A tyrosine on a loop of the TY-Chap N-terminal domain-containing protein from Nocardia lies beside a sheet bearing both acidic and hydrophobic side chains. An 80-residue minibinder is modelled across this site, mainly through its first strand. Nothing here comes from a binding experiment: every structure and outcome is computed.

Target: MTDWDRFEAGLAEELAMLPAGALVTIDTKAPDTEPGFAQFAQFEGKVLAELGAYADLDRDVGLNAPGAPLVLATGWHPPDQSDRDNWWVELPWPITSAIYRELAAMVVIGLRDAFHVSGPARLVYRAWNSKAGNRPFDLPLLGIEKL

Starting binder: GSDLEVEVLRSFRAIWPDPDGDDDRPGRAVLYQVRARRDGREERLRVPVPRPDGDRARVPEPSADDLAEIRRVLAERLRR

The predicted pose of the binder on its target:
Amino acid sequence: MTDWDRFEAGLAEELAMLPAGALVTIDTKAPDTEPGFAQFAQFEGKVLAELGAYADLDRDVGLNAPGAPLVLATGWHPPDQSDRDNWWVELPWPITSAIYRELAAMVVIGLRDAFHVSGPARLVYRAWNSKAGNRPFDLPLLGIEKL
Amino acid sequence: GSDLEVEVLRSFRAIWPDPDGDDDRPGRAVLYQVRARRDGREERLRVPVPRPDGDRARVPEPSADDLAEIRRVLAERLRR
């Protein structure tokens, strides 16, 4: 089992257990590279997932950005400059364990293959519960550093 | 010199807590990747700037107020 396989499985498990109000941001440590990110918001009836890379001035982060064909083929919806800042999917809740595993796989393809994050050890996360006073909480199955 | 030099390298629009948050939309911040330099020492840092009503079109250059906040946060961190 690779480090990415372990991260993928842990992410699927943690996403399936997020409470309503959960806000999760997964970011990279590598300031000298084009860092990738993935992030999630859990609402009572839906989950929002977003994916992307940091942007320079004048860099196109949409359909013309590096990695865009793979991200699009994976199933992500492209950014919409009026409404969506990042690649995105929105899923109704409840959903099955198989769908959470698929979402986690889509995140890993984005980070590893489209944005070239070299390993999950390059990742950090933040998590808050907006329905519990924005208190931070732990997602230990991610197996990455919490900020 | 002892002046703090700050260069904004990159940014993204992060999901972020918002005390007045909406049930249908998450709060946001712009997460700036910055290079800070003072007294020959250089660090690269991530500095969040909360933007509850944030710009949705693209990730802009930081405003003058955003730059002041970035400089304030960095000056505090680099005193250590």

Each variant makes one change to the baseline, the best binder so far.

We begin with p.Arg13Ser. This first-strand arginine forms a salt bridge with target Asp85, while its backbone hydrogen-bonds to target Gln39 and Asn86. In the variant, the predicted interaction is preserved. Serine keeps the backbone bonds and hydrogen-bonds to Asp85, so the charge seems dispensable. The baseline stays.

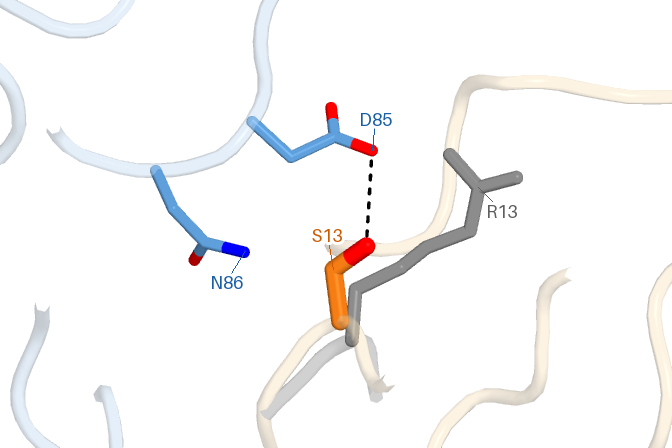
The p.Arg13Ser change beside Asp85 and Asn86, with the old side chain gray, the new one orange and target residues blue. Here and below, any dashes link polar atoms that lie close in one sampled model; the text goes by what most predictions agree on, which may be fewer bonds.

Binder Arg10 rests against target Tyr54, Ala55 and Asp56, pairing with the aspartate's charge. Where p.Arg10Trp is made, computed affinity holds steady. Tryptophan extends the packing to target Pro31 and Asp32, but the salt bridge goes and binder Arg46 leaves Tyr54. Gains and losses may cancel, and arginine remains.

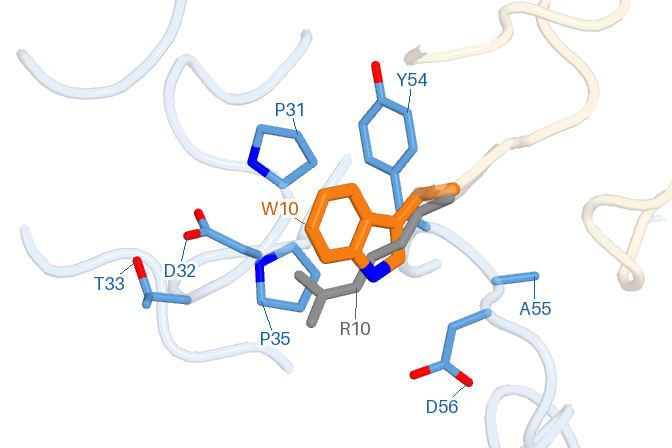
The p.Arg10Trp change near target Pro31, Asp32, Tyr54, Ala55 and Asp56.

The change p.Ala14Lys replaces a first-strand residue that only grazes target Gln39. It weakens predicted binding and is dropped. Lysine reaches target Asp27, Phe37 and Gln39, but binder Phe12 loses Asp27, and binder Trp16 loses target Arg126 and Trp128. The long side chain probably makes its contacts at its neighbors' expense.

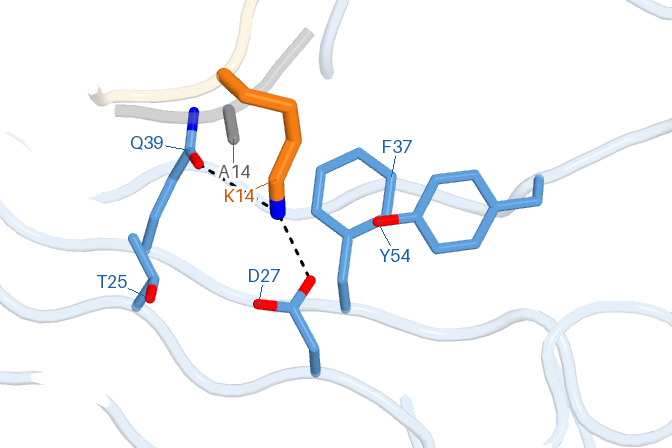
The p.Ala14Lys change among target Thr25, Asp27, Phe37, Gln39 and Tyr54.

Binder Leu9, on the same strand, has only a glancing contact with target Asp56. If p.Leu9Trp goes ahead, the baseline is predicted to be by far the better binder. The variant has no reliable bound arrangement. So small an original contact cannot explain this, though the bulky ring might disturb the binder's own fold.

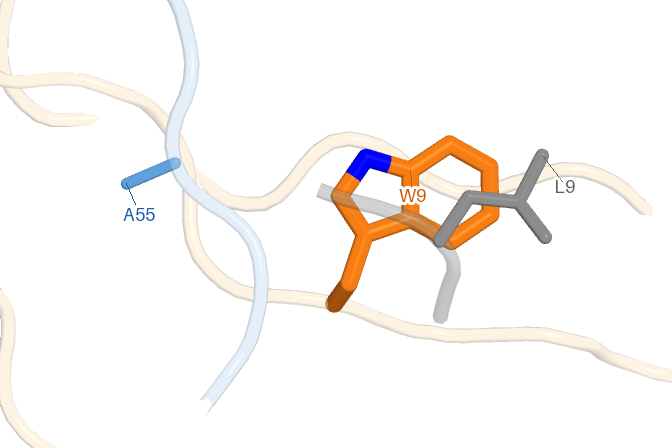
The p.Leu9Trp variant laid onto the earlier pose, near target Ala55.

Binder Phe12 lies against target Asp27, Phe37 and Tyr54. Introduce p.Phe12Arg and you get an improvement in predicted binding. Arginine still presses against both rings, and adds a salt bridge to Asp27 and hydrogen bonds to target Gln39 and Tyr54. Its long stem and charged tip probably suit this partly aromatic, partly acidic patch better than a nonpolar ring does. This variant becomes the baseline.

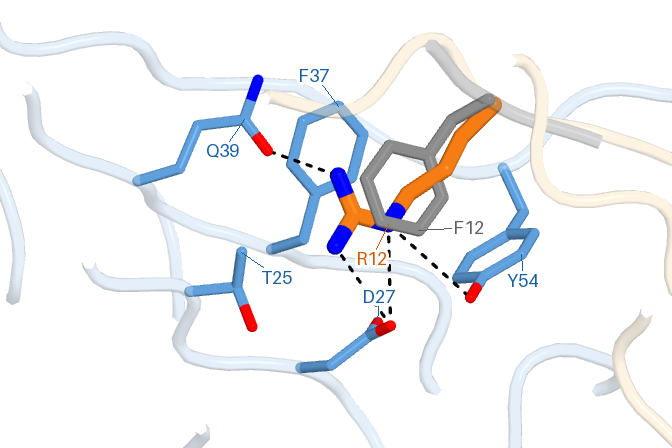
The p.Phe12Arg change among target Thr25, Asp27, Phe37, Gln39 and Tyr54.

With Arg12 in place, p.Arg13Ser is tried again. Here Arg13 leans on target Asp85, with its backbone bonded to Gln39 and Asn86. The variant's modelled interaction is about as strong as before. Serine retains those bonds and hydrogen-bonds to Asp85, although binder Arg28 loses its salt bridge there. The backbone appears to matter most, and the baseline stands.

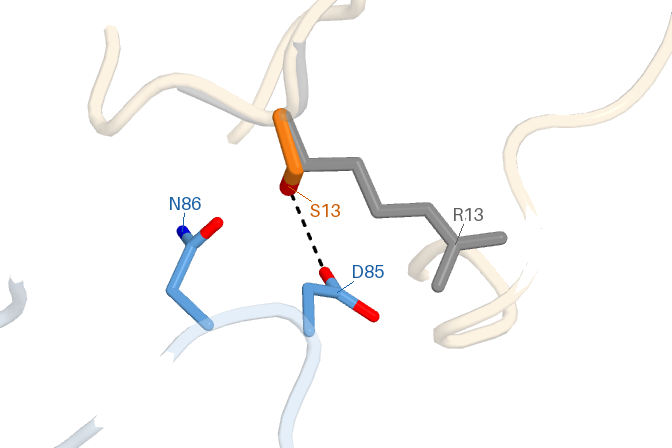
The p.Arg13Ser change beside target Asp85 and Asn86.

Binder Ile15 sits against target Leu23, Gln39 and Phe40, with a backbone hydrogen bond to Gln39. With p.Ile15Phe, predicted affinity is maintained. The ring also reaches target Ala41, Leu48, Glu50 and Trp128, while binder Trp16 loses Arg126 and Trp128, and binder Pro26 loses Ala41. It seems to take over surface that was already covered, and is not adopted.

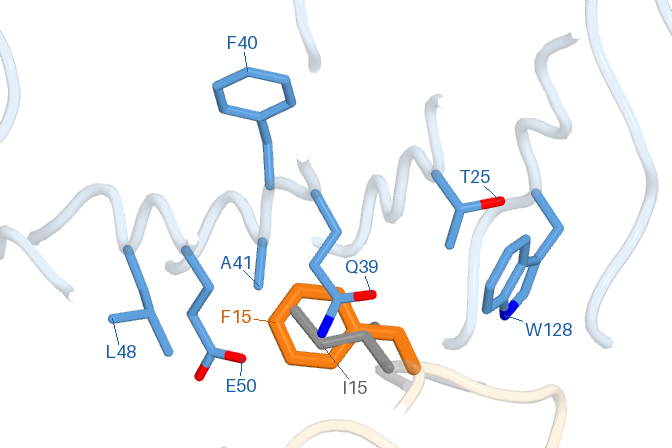
The p.Ile15Phe change near target Gln39, Phe40, Ala41, Leu48, Glu50 and Trp128.

On the binder's second strand, p.Leu31Tyr alters a residue that brushes target Asp27 and Tyr54. The change leaves computed binding as it is. Tyrosine comes near target Arg126 too, but all its contacts are faint, probably too faint to matter. Leucine stays.

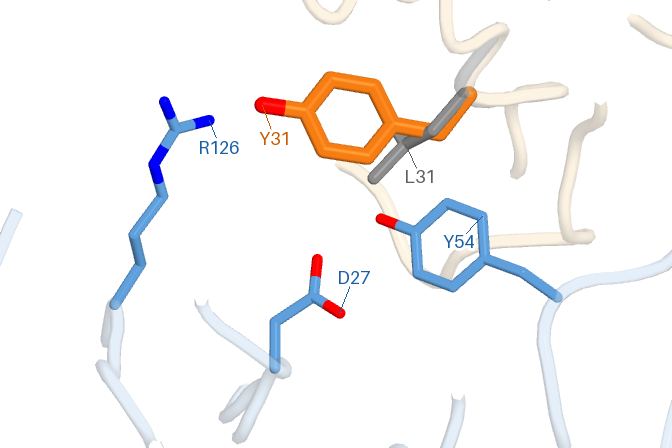
The p.Leu31Tyr change near target Asp27, Tyr54 and Arg126.

Binder Ala14 still just skims target Gln39. If p.Ala14Ser is made, the baseline is expected to be matched as a binder, so alanine is kept. Serine adds only a light touch on target Thr25. Taken with the lysine variant, this suggests that a small side chain fits here without unsettling its neighbors.

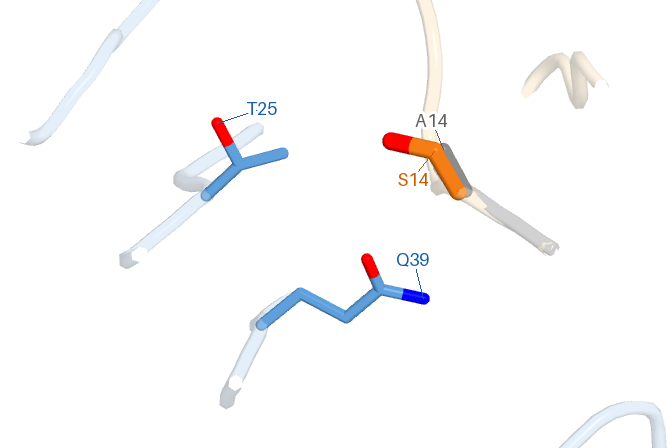
The p.Ala14Ser change beside target Thr25 and Gln39.

Binder Asp18, in the loop after the first strand, makes marginal contact with target Asn134. Introduce p.Asp18Asn and there is no real shift in predicted binding. Asparagine finds no lasting partner on the target, suggesting that the charge contributes little at this edge. The change is set aside.

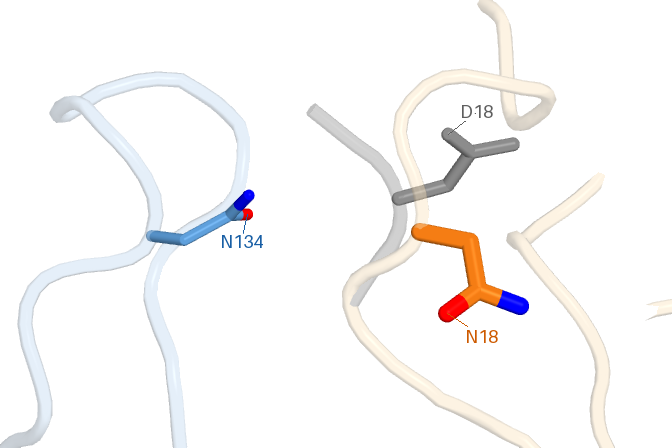
The p.Asp18Asn change near target Asn134.

Binder Ser11 forms a main-chain hydrogen bond with the backbone of target Ala55. In the p.Ser11Val variant, the computed interaction is essentially unchanged. Valine keeps the bond and nestles against target Leu57, while binder Arg10 loses target Pro31. The shared backbone bond probably counts for more than either side chain, and serine remains.

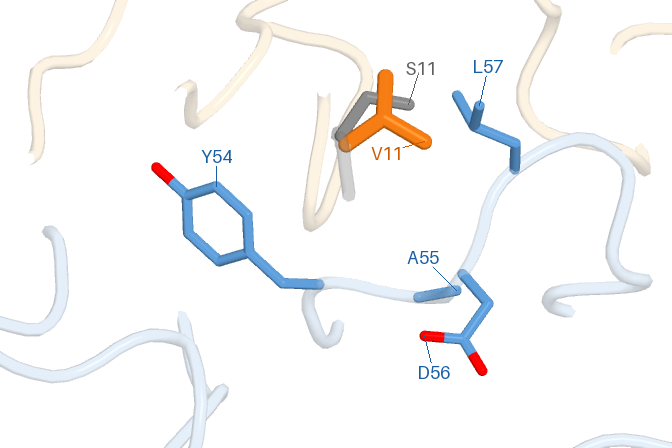
The p.Ser11Val change beside target Tyr54, Ala55, Asp56 and Leu57.

On the third strand, binder Arg46 forms a salt bridge with target Asp27, hydrogen-bonds to Tyr54 and the Thr28 backbone, and lies against Pro31 and Tyr54. Where p.Arg46Leu is made, predicted affinity stays level. Leucine keeps only the packing on Tyr54, and binder Arg12 now sits near the like charge of target Arg126. Covering the tyrosine may be enough, perhaps because Arg12 already pairs with Asp27. The baseline keeps Arg46.

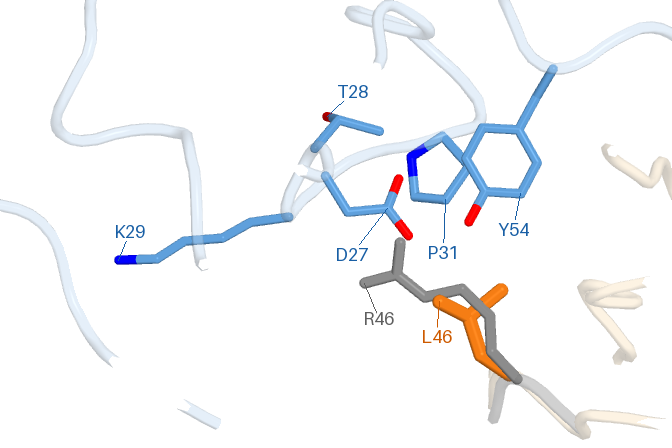
The p.Arg46Leu change near target Asp27, Thr28, Lys29, Pro31 and Tyr54.

The change p.Ile15Arg revisits the binder residue lying against target Leu23, Gln39 and Phe40. It greatly weakens predicted binding and is discarded. No dependable pose emerges, so there are no new contacts to read. Since isoleucine and phenylalanine both fit, the likely problem is burying a charge against a largely hydrophobic patch.

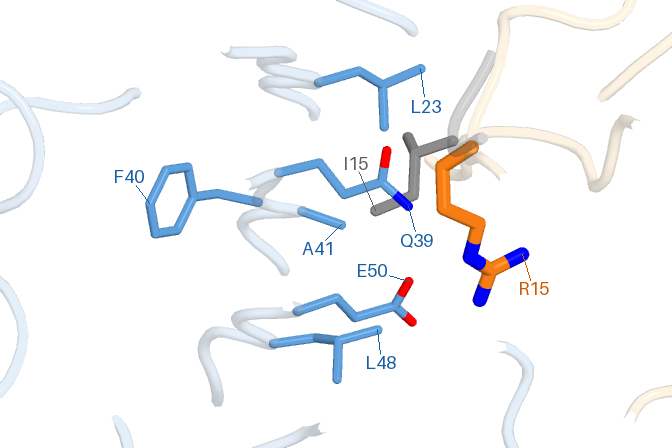
The p.Ile15Arg variant laid onto the earlier pose, near target Leu23, Gln39, Phe40, Ala41, Leu48 and Glu50.

Binder Val59, in a loop, touches target Ala55, Asp56, Leu57 and Val61, and makes backbone hydrogen bonds with target Asp58 and Arg59. If p.Val59Pro goes ahead, the baseline is predicted to be outperformed. Yet proline has no persistent contact with the target, and binder Arg58 loses its salt bridge to Asp58. The contacts do not explain the gain, though proline's restricted backbone might stiffen the loop. This variant, carrying Arg12 and Pro59, becomes the baseline.

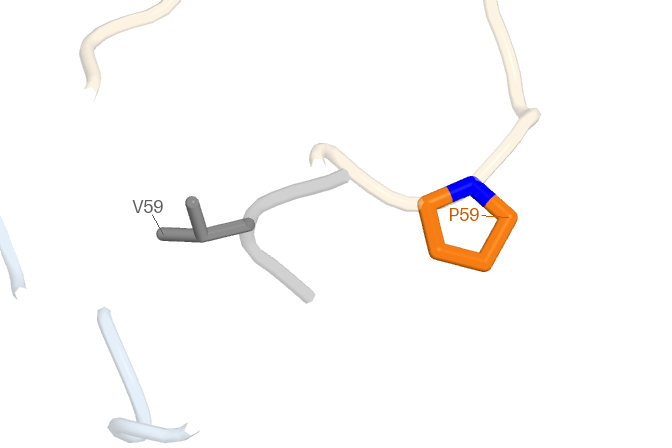
The p.Val59Pro change, with the old binder laid onto the new pose and no target residue close enough to be drawn.

In this baseline, binder Arg13 has a salt bridge to target Asp85 alongside its backbone bonds to Gln39 and Asn86. Introduce p.Arg13Ser here and predicted binding hardly moves. Serine keeps the backbone bonds and still touches Asp85, though neither it nor binder Arg28 forms a salt bridge there. Charge pairing with Asp85 again looks optional, and the baseline is unchanged.

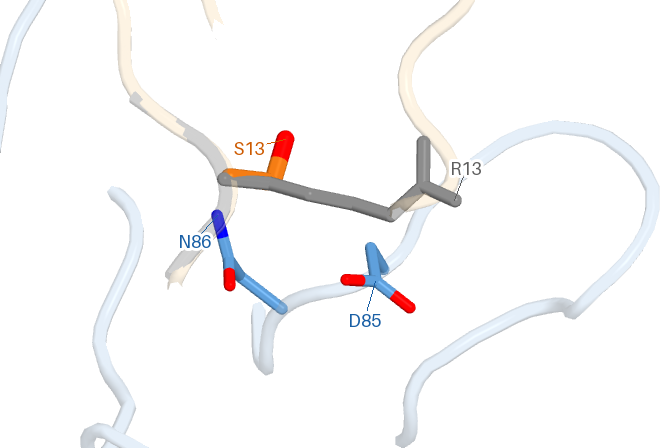
The p.Arg13Ser change next to target Asp85 and Asn86.

Binder Asp23, in the loop between the first and second strands, lightly touches target Phe43 and Lys131. In the p.Asp23Gly variant, the modelled interaction is preserved. Glycine remains at the fringe, also grazing target Ser130, so the lost side chain was probably doing little. The change is not carried forward.

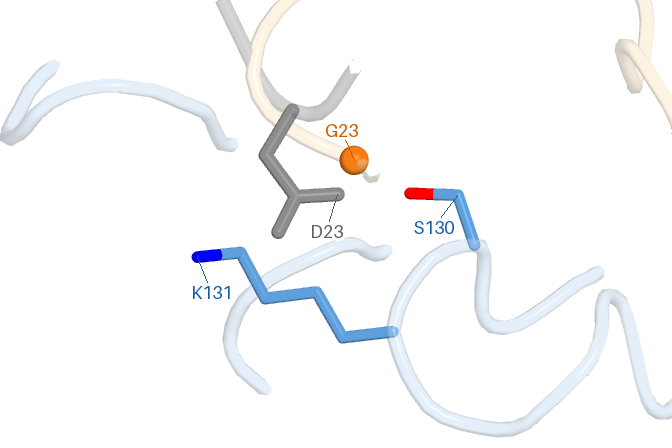
The p.Asp23Gly change near target Ser130 and Lys131.

Binder Arg46 still engages target Asp27, Thr28, Pro31 and Tyr54. Where p.Arg46Ala is made, computed affinity falls, and arginine is retained. Alanine holds no stable contact with the target. Leucine was tolerated on the previous baseline despite giving up the same polar bonds, which suggests that this position chiefly needs enough bulk to reach Tyr54.

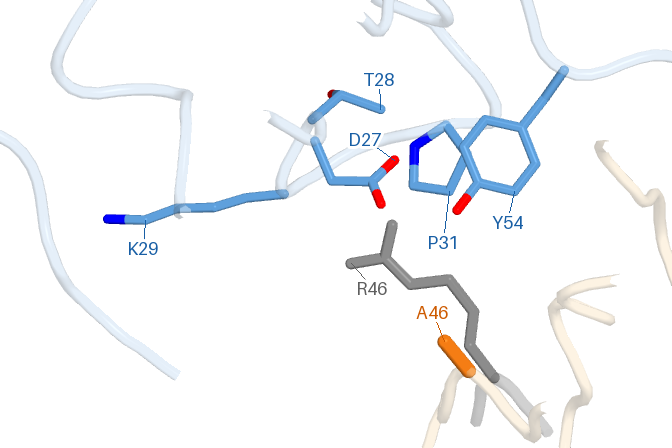
The p.Arg46Ala change near target Asp27, Thr28, Lys29, Pro31 and Tyr54.

The best design overall carries p.Phe12Arg and p.Val59Pro. It is predicted to bind far better than the starting binder, and its interface is modelled with confidence.

Final binder: GSDLEVEVLRSRRAIWPDPDGDDDRPGRAVLYQVRARRDGREERLRVPVPRPDGDRARPPEPSADDLAEIRRVLAERLRR

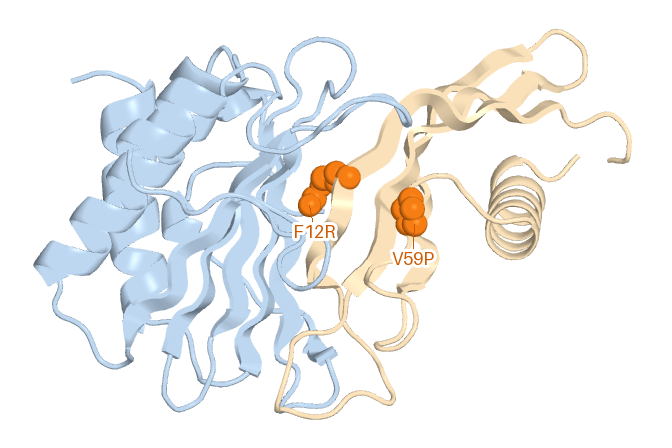
The final complex, with the target pale blue, the binder pale orange and the side chains that differ from the start as orange spheres.

The predictions favor a binder whose first strand carries the interface, with backbone hydrogen bonds from positions 11, 13 and 15 to target Ala55, Gln39 and Asn86. They favor arginine at binder position 12, pairing with target Asp27 while lying against Phe37 and Tyr54. Position 14 does best small, position 15 hydrophobic against target Leu23 and Phe40, and position 46 large enough to cover Tyr54, as arginine and leucine are. Proline is favored at 59, for reasons the contacts leave open. The alternatives tried at 10, 11, 13, 18, 23 and 31 make little predicted difference.

The models argue against tryptophan at binder position 9, lysine at 14, arginine at 15 and alanine at 46. They also warn against added contacts that cost binder Trp16 its place on target Arg126 and Trp128, since neither variant making that trade is predicted to bind better.